# Side-chain substitutions in a minibinder against an HNH endonuclease

The site on this HNH endonuclease from Rhodospirillales poses a problem of mixed chemistry. Arginines, lysines and histidines lie among a few acidic and nonpolar residues, spread over helices, strands and loops. A binder must cover this surface while finding partners for the polar groups it shields from water.

Target sequence: MPVRTQPATLGPCPICGRPLIEGPSIDRHHWIPRSKGGSGWSTLHRICHKKIHSLFSEDTLAKEFSSAEALLAHPDIQTFVKWVRKQPPELIGRHAKPNRRRG

Starting design, a 71-residue minibinder: MRVIAYPSPGDWDEVSLEEFKREFKMYGEAGLELEVDEEKGIYSVYDPELDEILGLDRNDPKYPKRYEIIQ

In silico complex, binder last:
Amino acid sequence: MPVRTQPATLGPCPICGRPLIEGPSIDRHHWIPRSKGGSGWSTLHRICHKKIHSLFSEDTLAKEFSSAEALLAHPDIQTFVKWVRKQPPELIGRHAKPNRRRG
Amino acid sequence: MRVIAYPSPGDWDEVSLEEFKREFKMYGEAGLELEVDEEKGIYSVYDPELDEILGLDRNDPKYPKRYEIIQ
């Protein structure tokens, strides 16, 4: 039985769990920002990375949310993940559509 | 010459010129909006539909440049 050839993956995204696929949908995230002295990073989906920085300042990320586990405990992150996990793993803006249930 | 990438506000890594060229081209081919200020050496990558979903404003002075070429 032929199945779709799986694209090369870099493992699951620590935030949303969808596969990280080399290309425009991924980016680097420093768990402690460079401006706060951090040097370690992981690959995330760009949308997950953008969401995190839309919610929290660099100071807050360094003090309270320097791990995926800490972020995933936050209710706004949980709400976002419930939505994003249903999106294609290579999602960029061209594929995103607003939820129409609210108007 | 150095190329600095800024994946997010307050974050950066130095990248090779070849990595920068490949990534910037990749973003454009994917349909993301590119902006180049050659005078300042600033290269920007916008995803306006995603920014709208997330409530982000590309005109905010804190919106990060994506790459900077430092001579």

All structures and effects described here are computational predictions for the interface, not measurements. Each variant is made from, and compared with, the working design, meaning the best sequence up to that point. Substitutions are always in the binder.

## The first helix, the following loop and the N-terminal strands

The first variant changes E to L at position 19, in the first helix, where the glutamate only grazes target R28. The substitution is predicted to be neutral and is not kept. The leucine makes no stable contact with the target, suggesting that this position is peripheral.

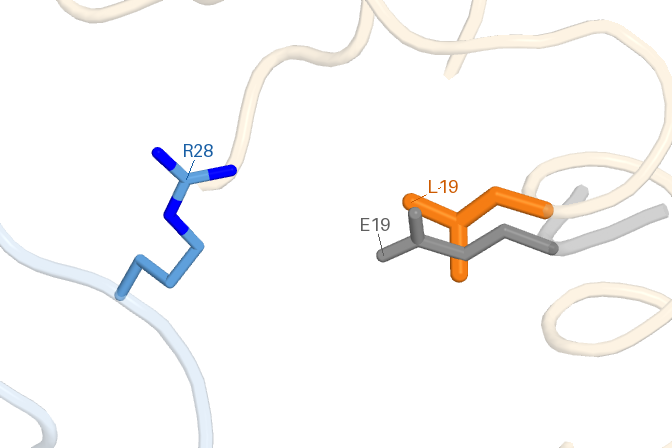
E to L at position 19 near target R28, with the old side chain in gray, the new one in orange and target residues in blue. These views use one predicted model apiece and draw its polar contacts as dashes; only those that persist from model to model count as bonds in the text.

Binder L32, in the loop after that helix, lightly brushes target R46 and I92. With L to W at position 32, predicted binding is weaker. The complex cannot be modelled with confidence, so the cause is uncertain, though the indole may be too bulky.

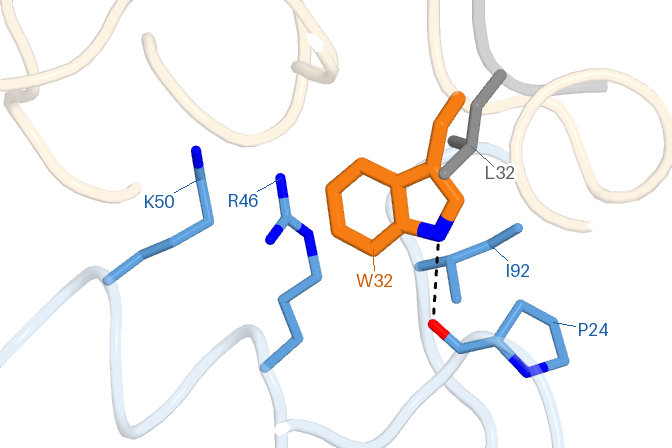
L to W at position 32, with target P24, R46, K50 and I92.

The next variant replaces the same loosely engaged leucine, with L to Y at position 32. Computed binding is about level, and leucine stays. The tyrosine packs against target P24, R46 and I92, and hydrogen-bonds to R46 and the P24 backbone. However, binder D47 loses its salt bridge to target R46, and binder R66 comes close to that like charge. The smaller ring seems to fit, with gains and losses that cancel.

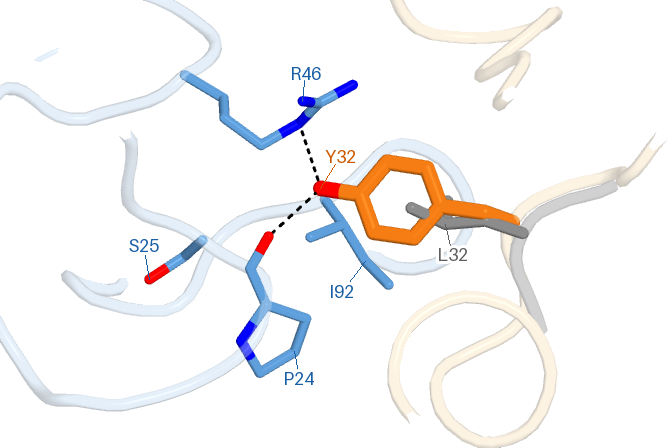
L to Y at position 32, with target P24, S25, R46 and I92.

In the first strand, binder S8 lies against target H49 and H53 and hydrogen-bonds to the latter. S to Q at position 8 makes little predicted difference and is set aside. Glutamine extends the packing to target K50, perhaps offsetting the loss of the hydrogen bond and of the salt bridge between binder R66 and target D27.

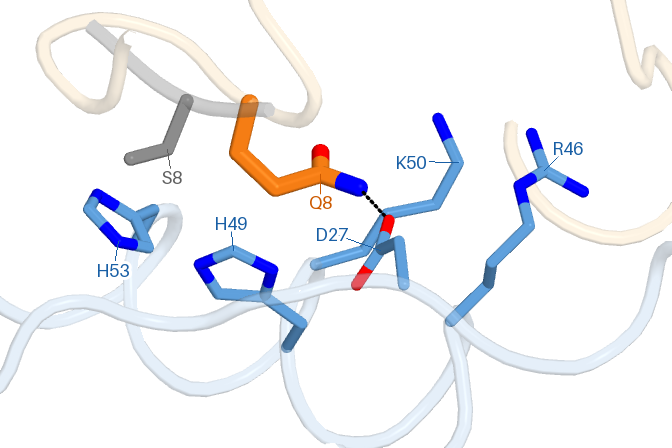
S to Q at position 8, with target D27, R46, H49, K50 and H53.

D to V at position 13, in the second strand, removes salt bridges to target R28 and R34 and a hydrogen bond to H30. The variant performs on a par with the working design in silico and is not adopted. Valine simply rests against target R28. Exposed ion pairs may yield little net benefit because both partners must give up water.

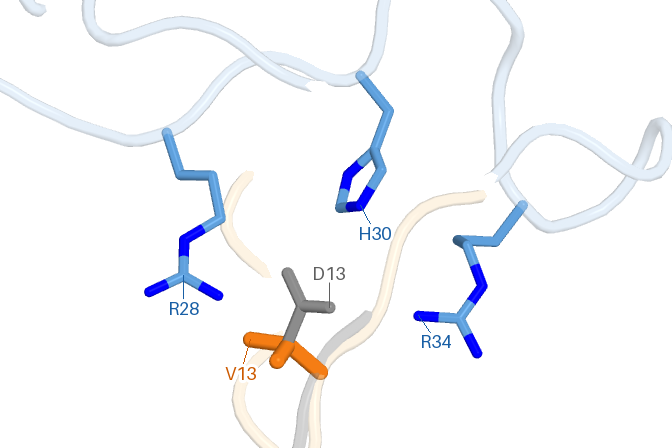
D to V at position 13, with target R28, H30 and R34.

Binder P9, a loop residue, sits against target H53. P to I at position 9 is predicted to be neutral, so proline remains. A backbone hydrogen bond to H53 replaces the packing, while binder G10 and Y63 lose hydrogen bonds to target S35 and K50, respectively. The exchange appears roughly even.

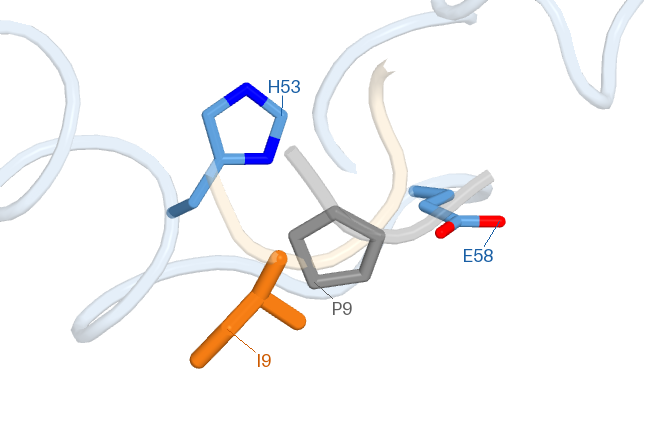
P to I at position 9, with target H53 and E58.

G to R at position 31 alters a loop glycine in marginal contact with target R94. Computed binding goes down sharply, and no reliable arrangement of the complex emerges. The loop may need glycine's small size or backbone freedom, and a positive charge beside R94 could add repulsion.

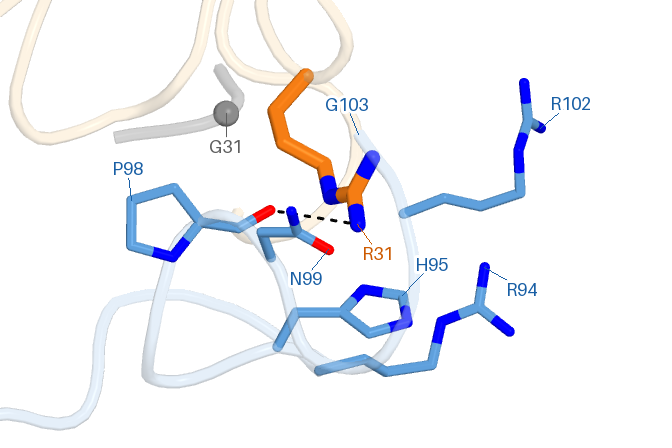
G to R at position 31, with target R94, H95, P98, N99, R102 and G103.

Binder W12, in the second strand, covers target R34 and S35 and makes a backbone hydrogen bond to R34. After W to E at position 12, predicted binding is essentially unchanged, and tryptophan is retained. The glutamate hardly reaches R34, and binder G10 loses its backbone bond to target S35. These contacts do not explain the tolerance.

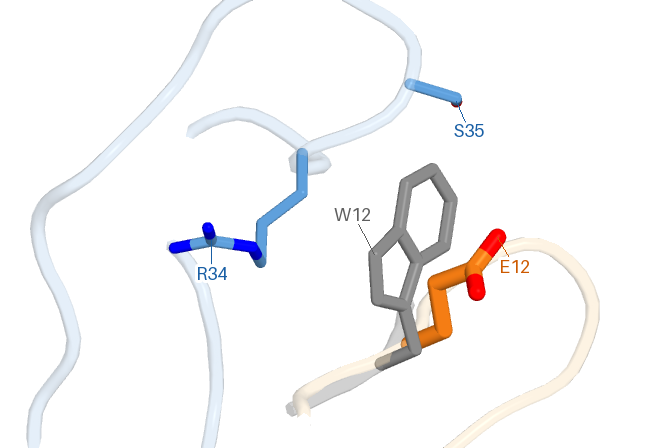
W to E at position 12, with target R34 and S35.

## The first strand and its adjoining loop

Binder P7 makes only glancing contact with target D27, R28 and H49. P to A at position 7 is predicted to be beneficial, and this variant becomes the working design. Alanine settles against H49, binder G10 and D11 gain hydrogen bonds to target E58 and H49, and binder L32 meets target G93. Hydrogen bonds from binder W12, D47 and Y63 are lost. Removing the proline ring may let the strand seat differently.

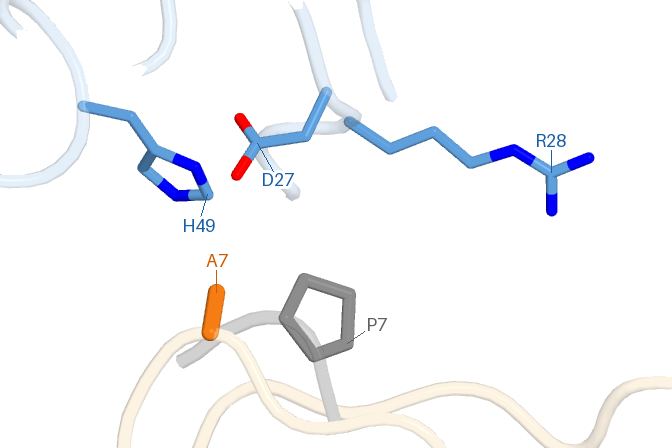
P to A at position 7, with target D27, R28 and H49.

The next variant combines A to Y at position 7 with G to E at position 10. The alanine touches target H49, and the glycine backbone hydrogen-bonds to target R34, S35 and E58. The pair outperforms the working design in silico, and both substitutions are carried forward. The tyrosine packs against target D27, R28 and H30. The glutamate preserves the backbone bonds and adds a hydrogen bond to target S35 and a salt bridge to K36, although it lies near the like-charged E58. Either residue could contribute, and this comparison cannot separate them.

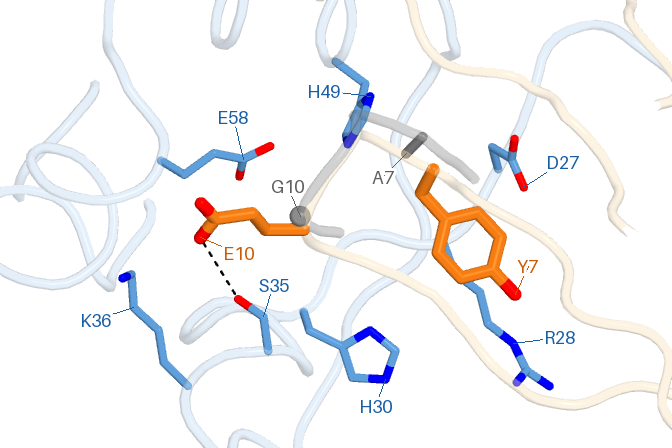
A to Y at position 7 and G to E at position 10, with target D27, R28, H30, S35, K36, H49 and E58.

## The helices and neighboring strands

D to W at position 13 is paired with L to R at position 54. The aspartate engages target R28, H30 and R34, while the leucine, in the second helix, packs against target I47, K50 and K51. The combination is predicted to be strongly deleterious, with no dependable model of the complex. Because valine is tolerated at 13, losing the acid is an unlikely explanation. Tryptophan's bulk, or an arginine placed among lysines, is more plausible.

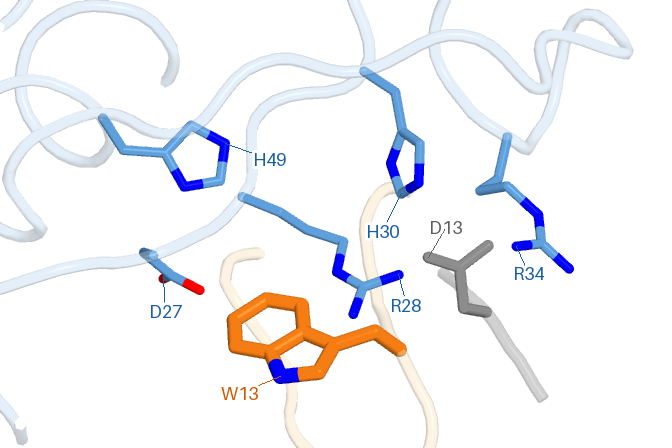
D to W at position 13, with target D27, R28, H30, R34 and H49.

Another variant joins A to L at position 30, where the first helix touches target P24, with R to A at position 66, which removes a fifth-strand salt bridge to target D27. Predicted binding is much weaker, and the binder's placement becomes uncertain. The loss cannot be assigned to either substitution, although the same bridge also disappears in the neutral glutamine variant at position 8.

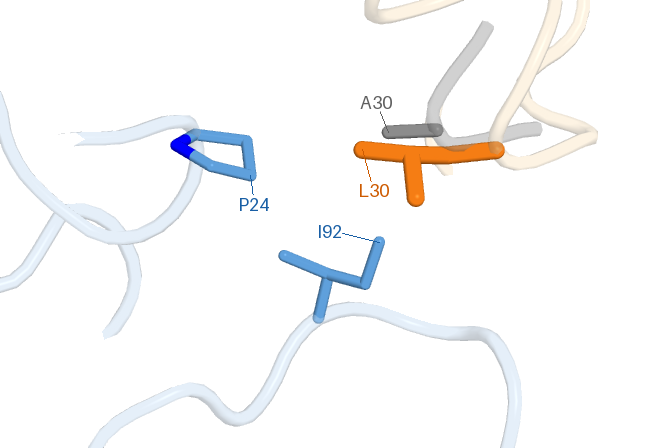
A to L at position 30, with target P24 and I92.

In the working design, the backbone of binder G31 hydrogen-bonds to target R94. G to W at position 31 is predicted to impair binding severely, again without a trustworthy bound structure. Since arginine and tryptophan both fare badly, size or backbone geometry is a likelier cause than charge alone.

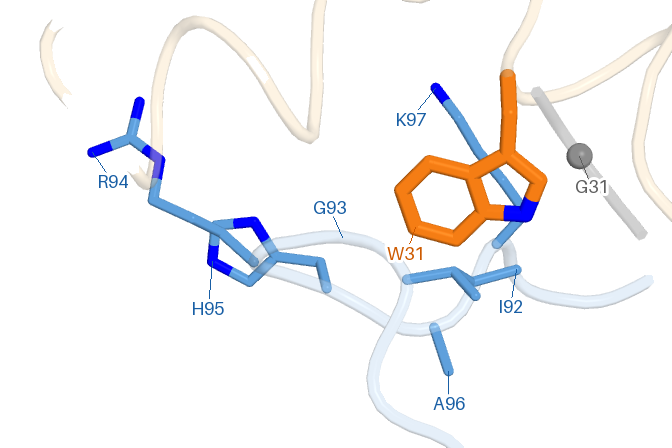
G to W at position 31, with target I92, G93, R94, H95, A96 and K97.

A to E at position 30 replaces the alanine resting on target P24. Computed binding goes up markedly, and the variant becomes the working design. The glutamate keeps the P24 contact and engages target R94 through a salt bridge and a backbone hydrogen bond. Elsewhere, binder I53 reaches target A96, and binder K62 and Y63 gain hydrogen bonds to target H53 and K50, while binder D47 loses its bridge to target R46. Pairing with R94, which leucine cannot do, probably helps anchor this edge of the interface.

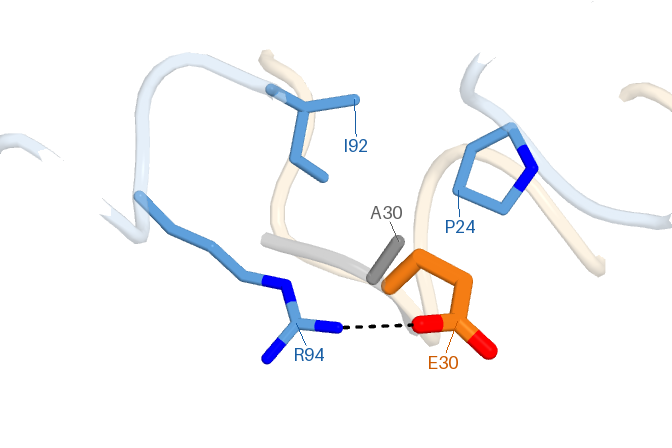
A to E at position 30, with target P24, I92 and R94.

## The second helix and the strand edge

Binder E49, in the second helix, lies against target G93 and K97. With E to W at position 49, the design underperforms by a wide margin in silico. The indole contacts target L91, G93 and H95, but binder I53 parts from target W83 and A96, and binder L54 from target I47. The large ring seems to disturb the helix's packing, and an acid near target K97 is also lost.

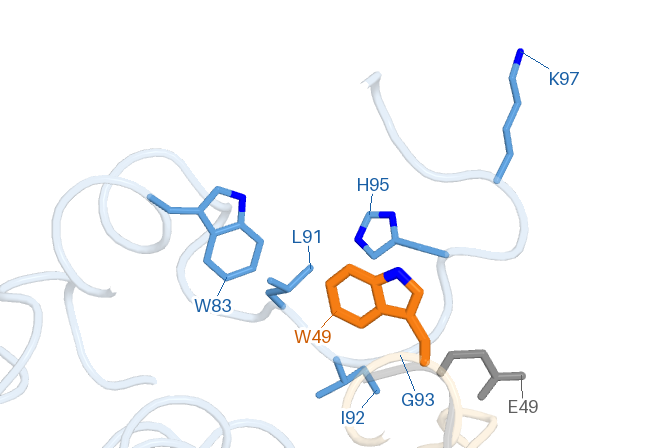
E to W at position 49, with target W83, L91, I92, G93, H95 and K97.

S to D at position 8 is tested with E to I at position 49. The serine now hydrogen-bonds to target E58, and the glutamate touches target G93 and K97. Computed binding goes down steeply. The aspartate hydrogen-bonds to target H53 but sits close to the negative E58, which loses its bond to the binder E10 backbone. The isoleucine retains only the G93 contact. Both charge repulsion and the lost K97 contact may matter.

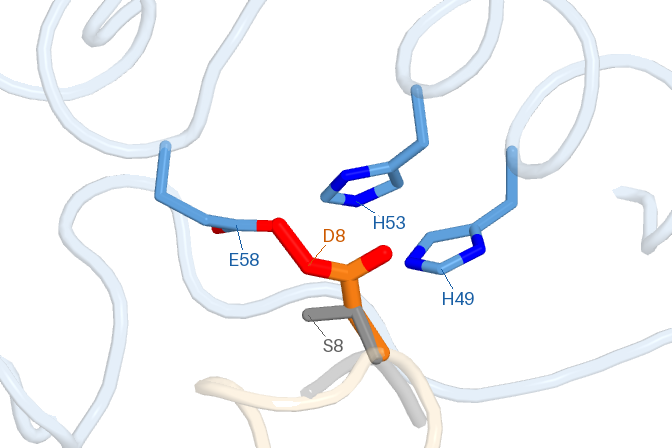
S to D at position 8, with target H49, H53 and E58.

S to I at position 8 and W to P at position 12 together replace the serine bonded to target E58 and the tryptophan lying on target R34 and S35. The variant is predicted to be highly deleterious and yields no convincing complex. Isoleucine lacks a hydroxyl, and proline lacks a backbone NH and can distort a strand. Both positions tolerate an earlier polar replacement, so these particular residues may be at fault, singly or together.

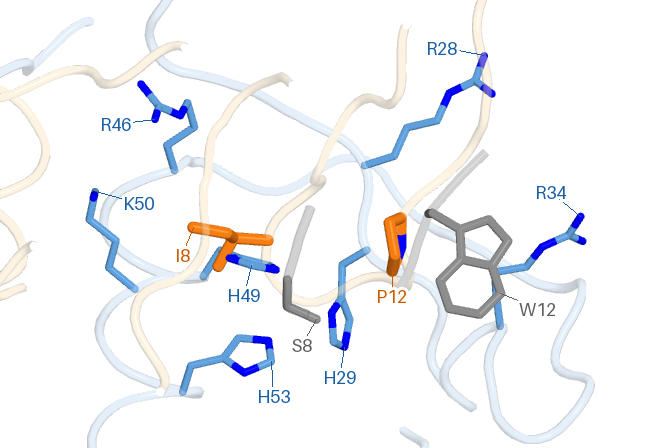
S to I at position 8 and W to P at position 12, laid onto the earlier design's pose, with target R28, H29, R34, R46, H49, K50 and H53.

E to G at position 10 restores the starting residue, removing a side chain that hydrogen-bonds to target S35 and pairs with K36. Predicted binding is far weaker. Glycine keeps the backbone bonds to target R34 and S35 but loses the side-chain interactions and the bond to E58. This reversion isolates the glutamate and suggests that its contacts outweigh any repulsion from E58, while leaving the contribution of binder Y7 unresolved.

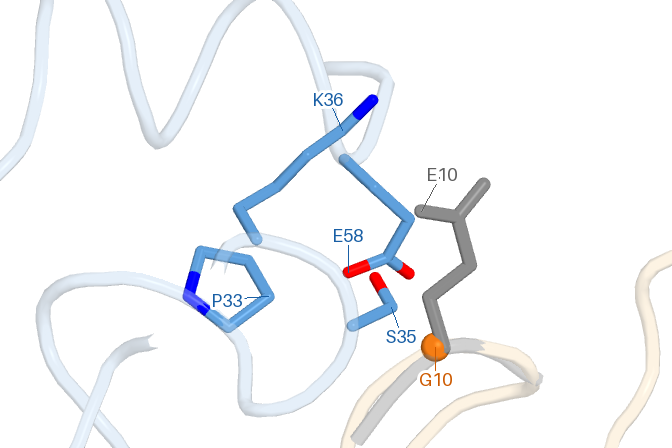
E to G at position 10, with target P33, S35, K36 and E58.

Binder L50, in the second helix, nestles against target I47, K50 and L91. L to F at position 50 is predicted to impair binding, and leucine stays. The ring additionally reaches target R46, I92 and G93, but binder I53, L54 and D47 lose contacts with target A96, I47 and G93, respectively. As at position 49, added bulk appears to cost the neighbors their fit.

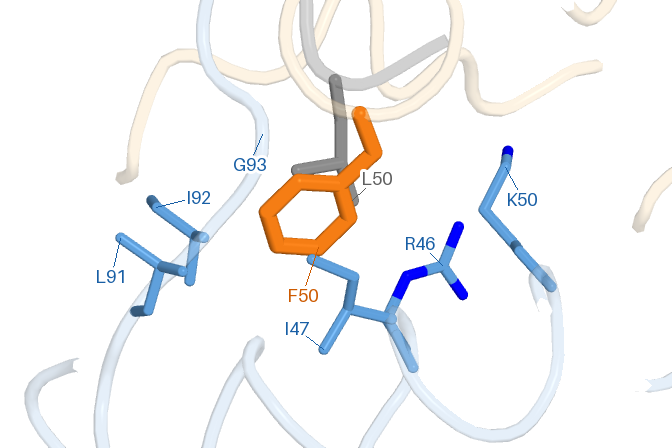
L to F at position 50, with target R46, I47, K50, L91, I92 and G93.

## The whole interface

The best design overall carries P to Y at position 7, G to E at position 10 and A to E at position 30. Its interface is modelled with confidence, and its predicted binding is much stronger than that of the starting design.

Final sequence: MRVIAYYSPEDWDEVSLEEFKREFKMYGEEGLELEVDEEKGIYSVYDPELDEILGLDRNDPKYPKRYEIIQ

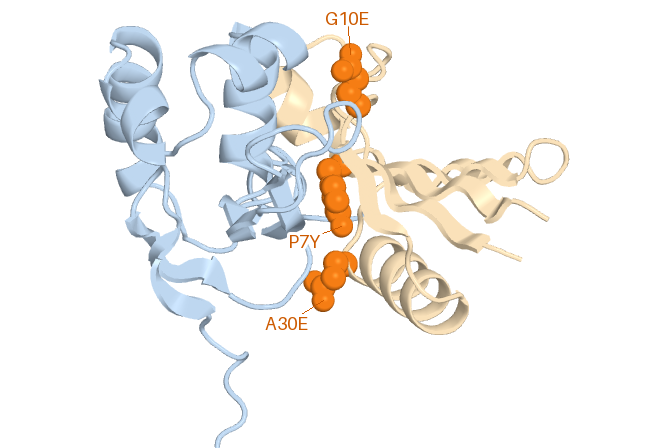
The final complex, with the target in pale blue, the binder in pale orange and side chains that differ from the start as orange spheres.

The predictions favor acidic side chains at specific basic sites: binder E10 against target S35 and K36, and binder E30 against target R94. Each is supported by a single substitution. Around E10, the binder backbone bonds to target R34 and S35. Position 7 favors alanine over proline and accommodates tyrosine, while serine at 8 supplies a hydrogen bond to target E58.

Between the acidic anchors, the models favor aliphatic packing by binder L50, I53 and L54 across target I47, K50, W83, L91 and A96, with glutamate retained at 49 and glycine at 31. Positions 9, 12, 13 and 19 each tolerate a replacement in the starting design without predicted gain.

The substitutions to avoid are large residues at 31, tryptophan at 32 or 49, and phenylalanine at 50. Aspartate at 8, proline at 12 and arginine at 54 are chemically suspect but appear only in paired substitutions. Overall, the predictions favor well-placed charge pairs and undisturbed helix packing over added bulk.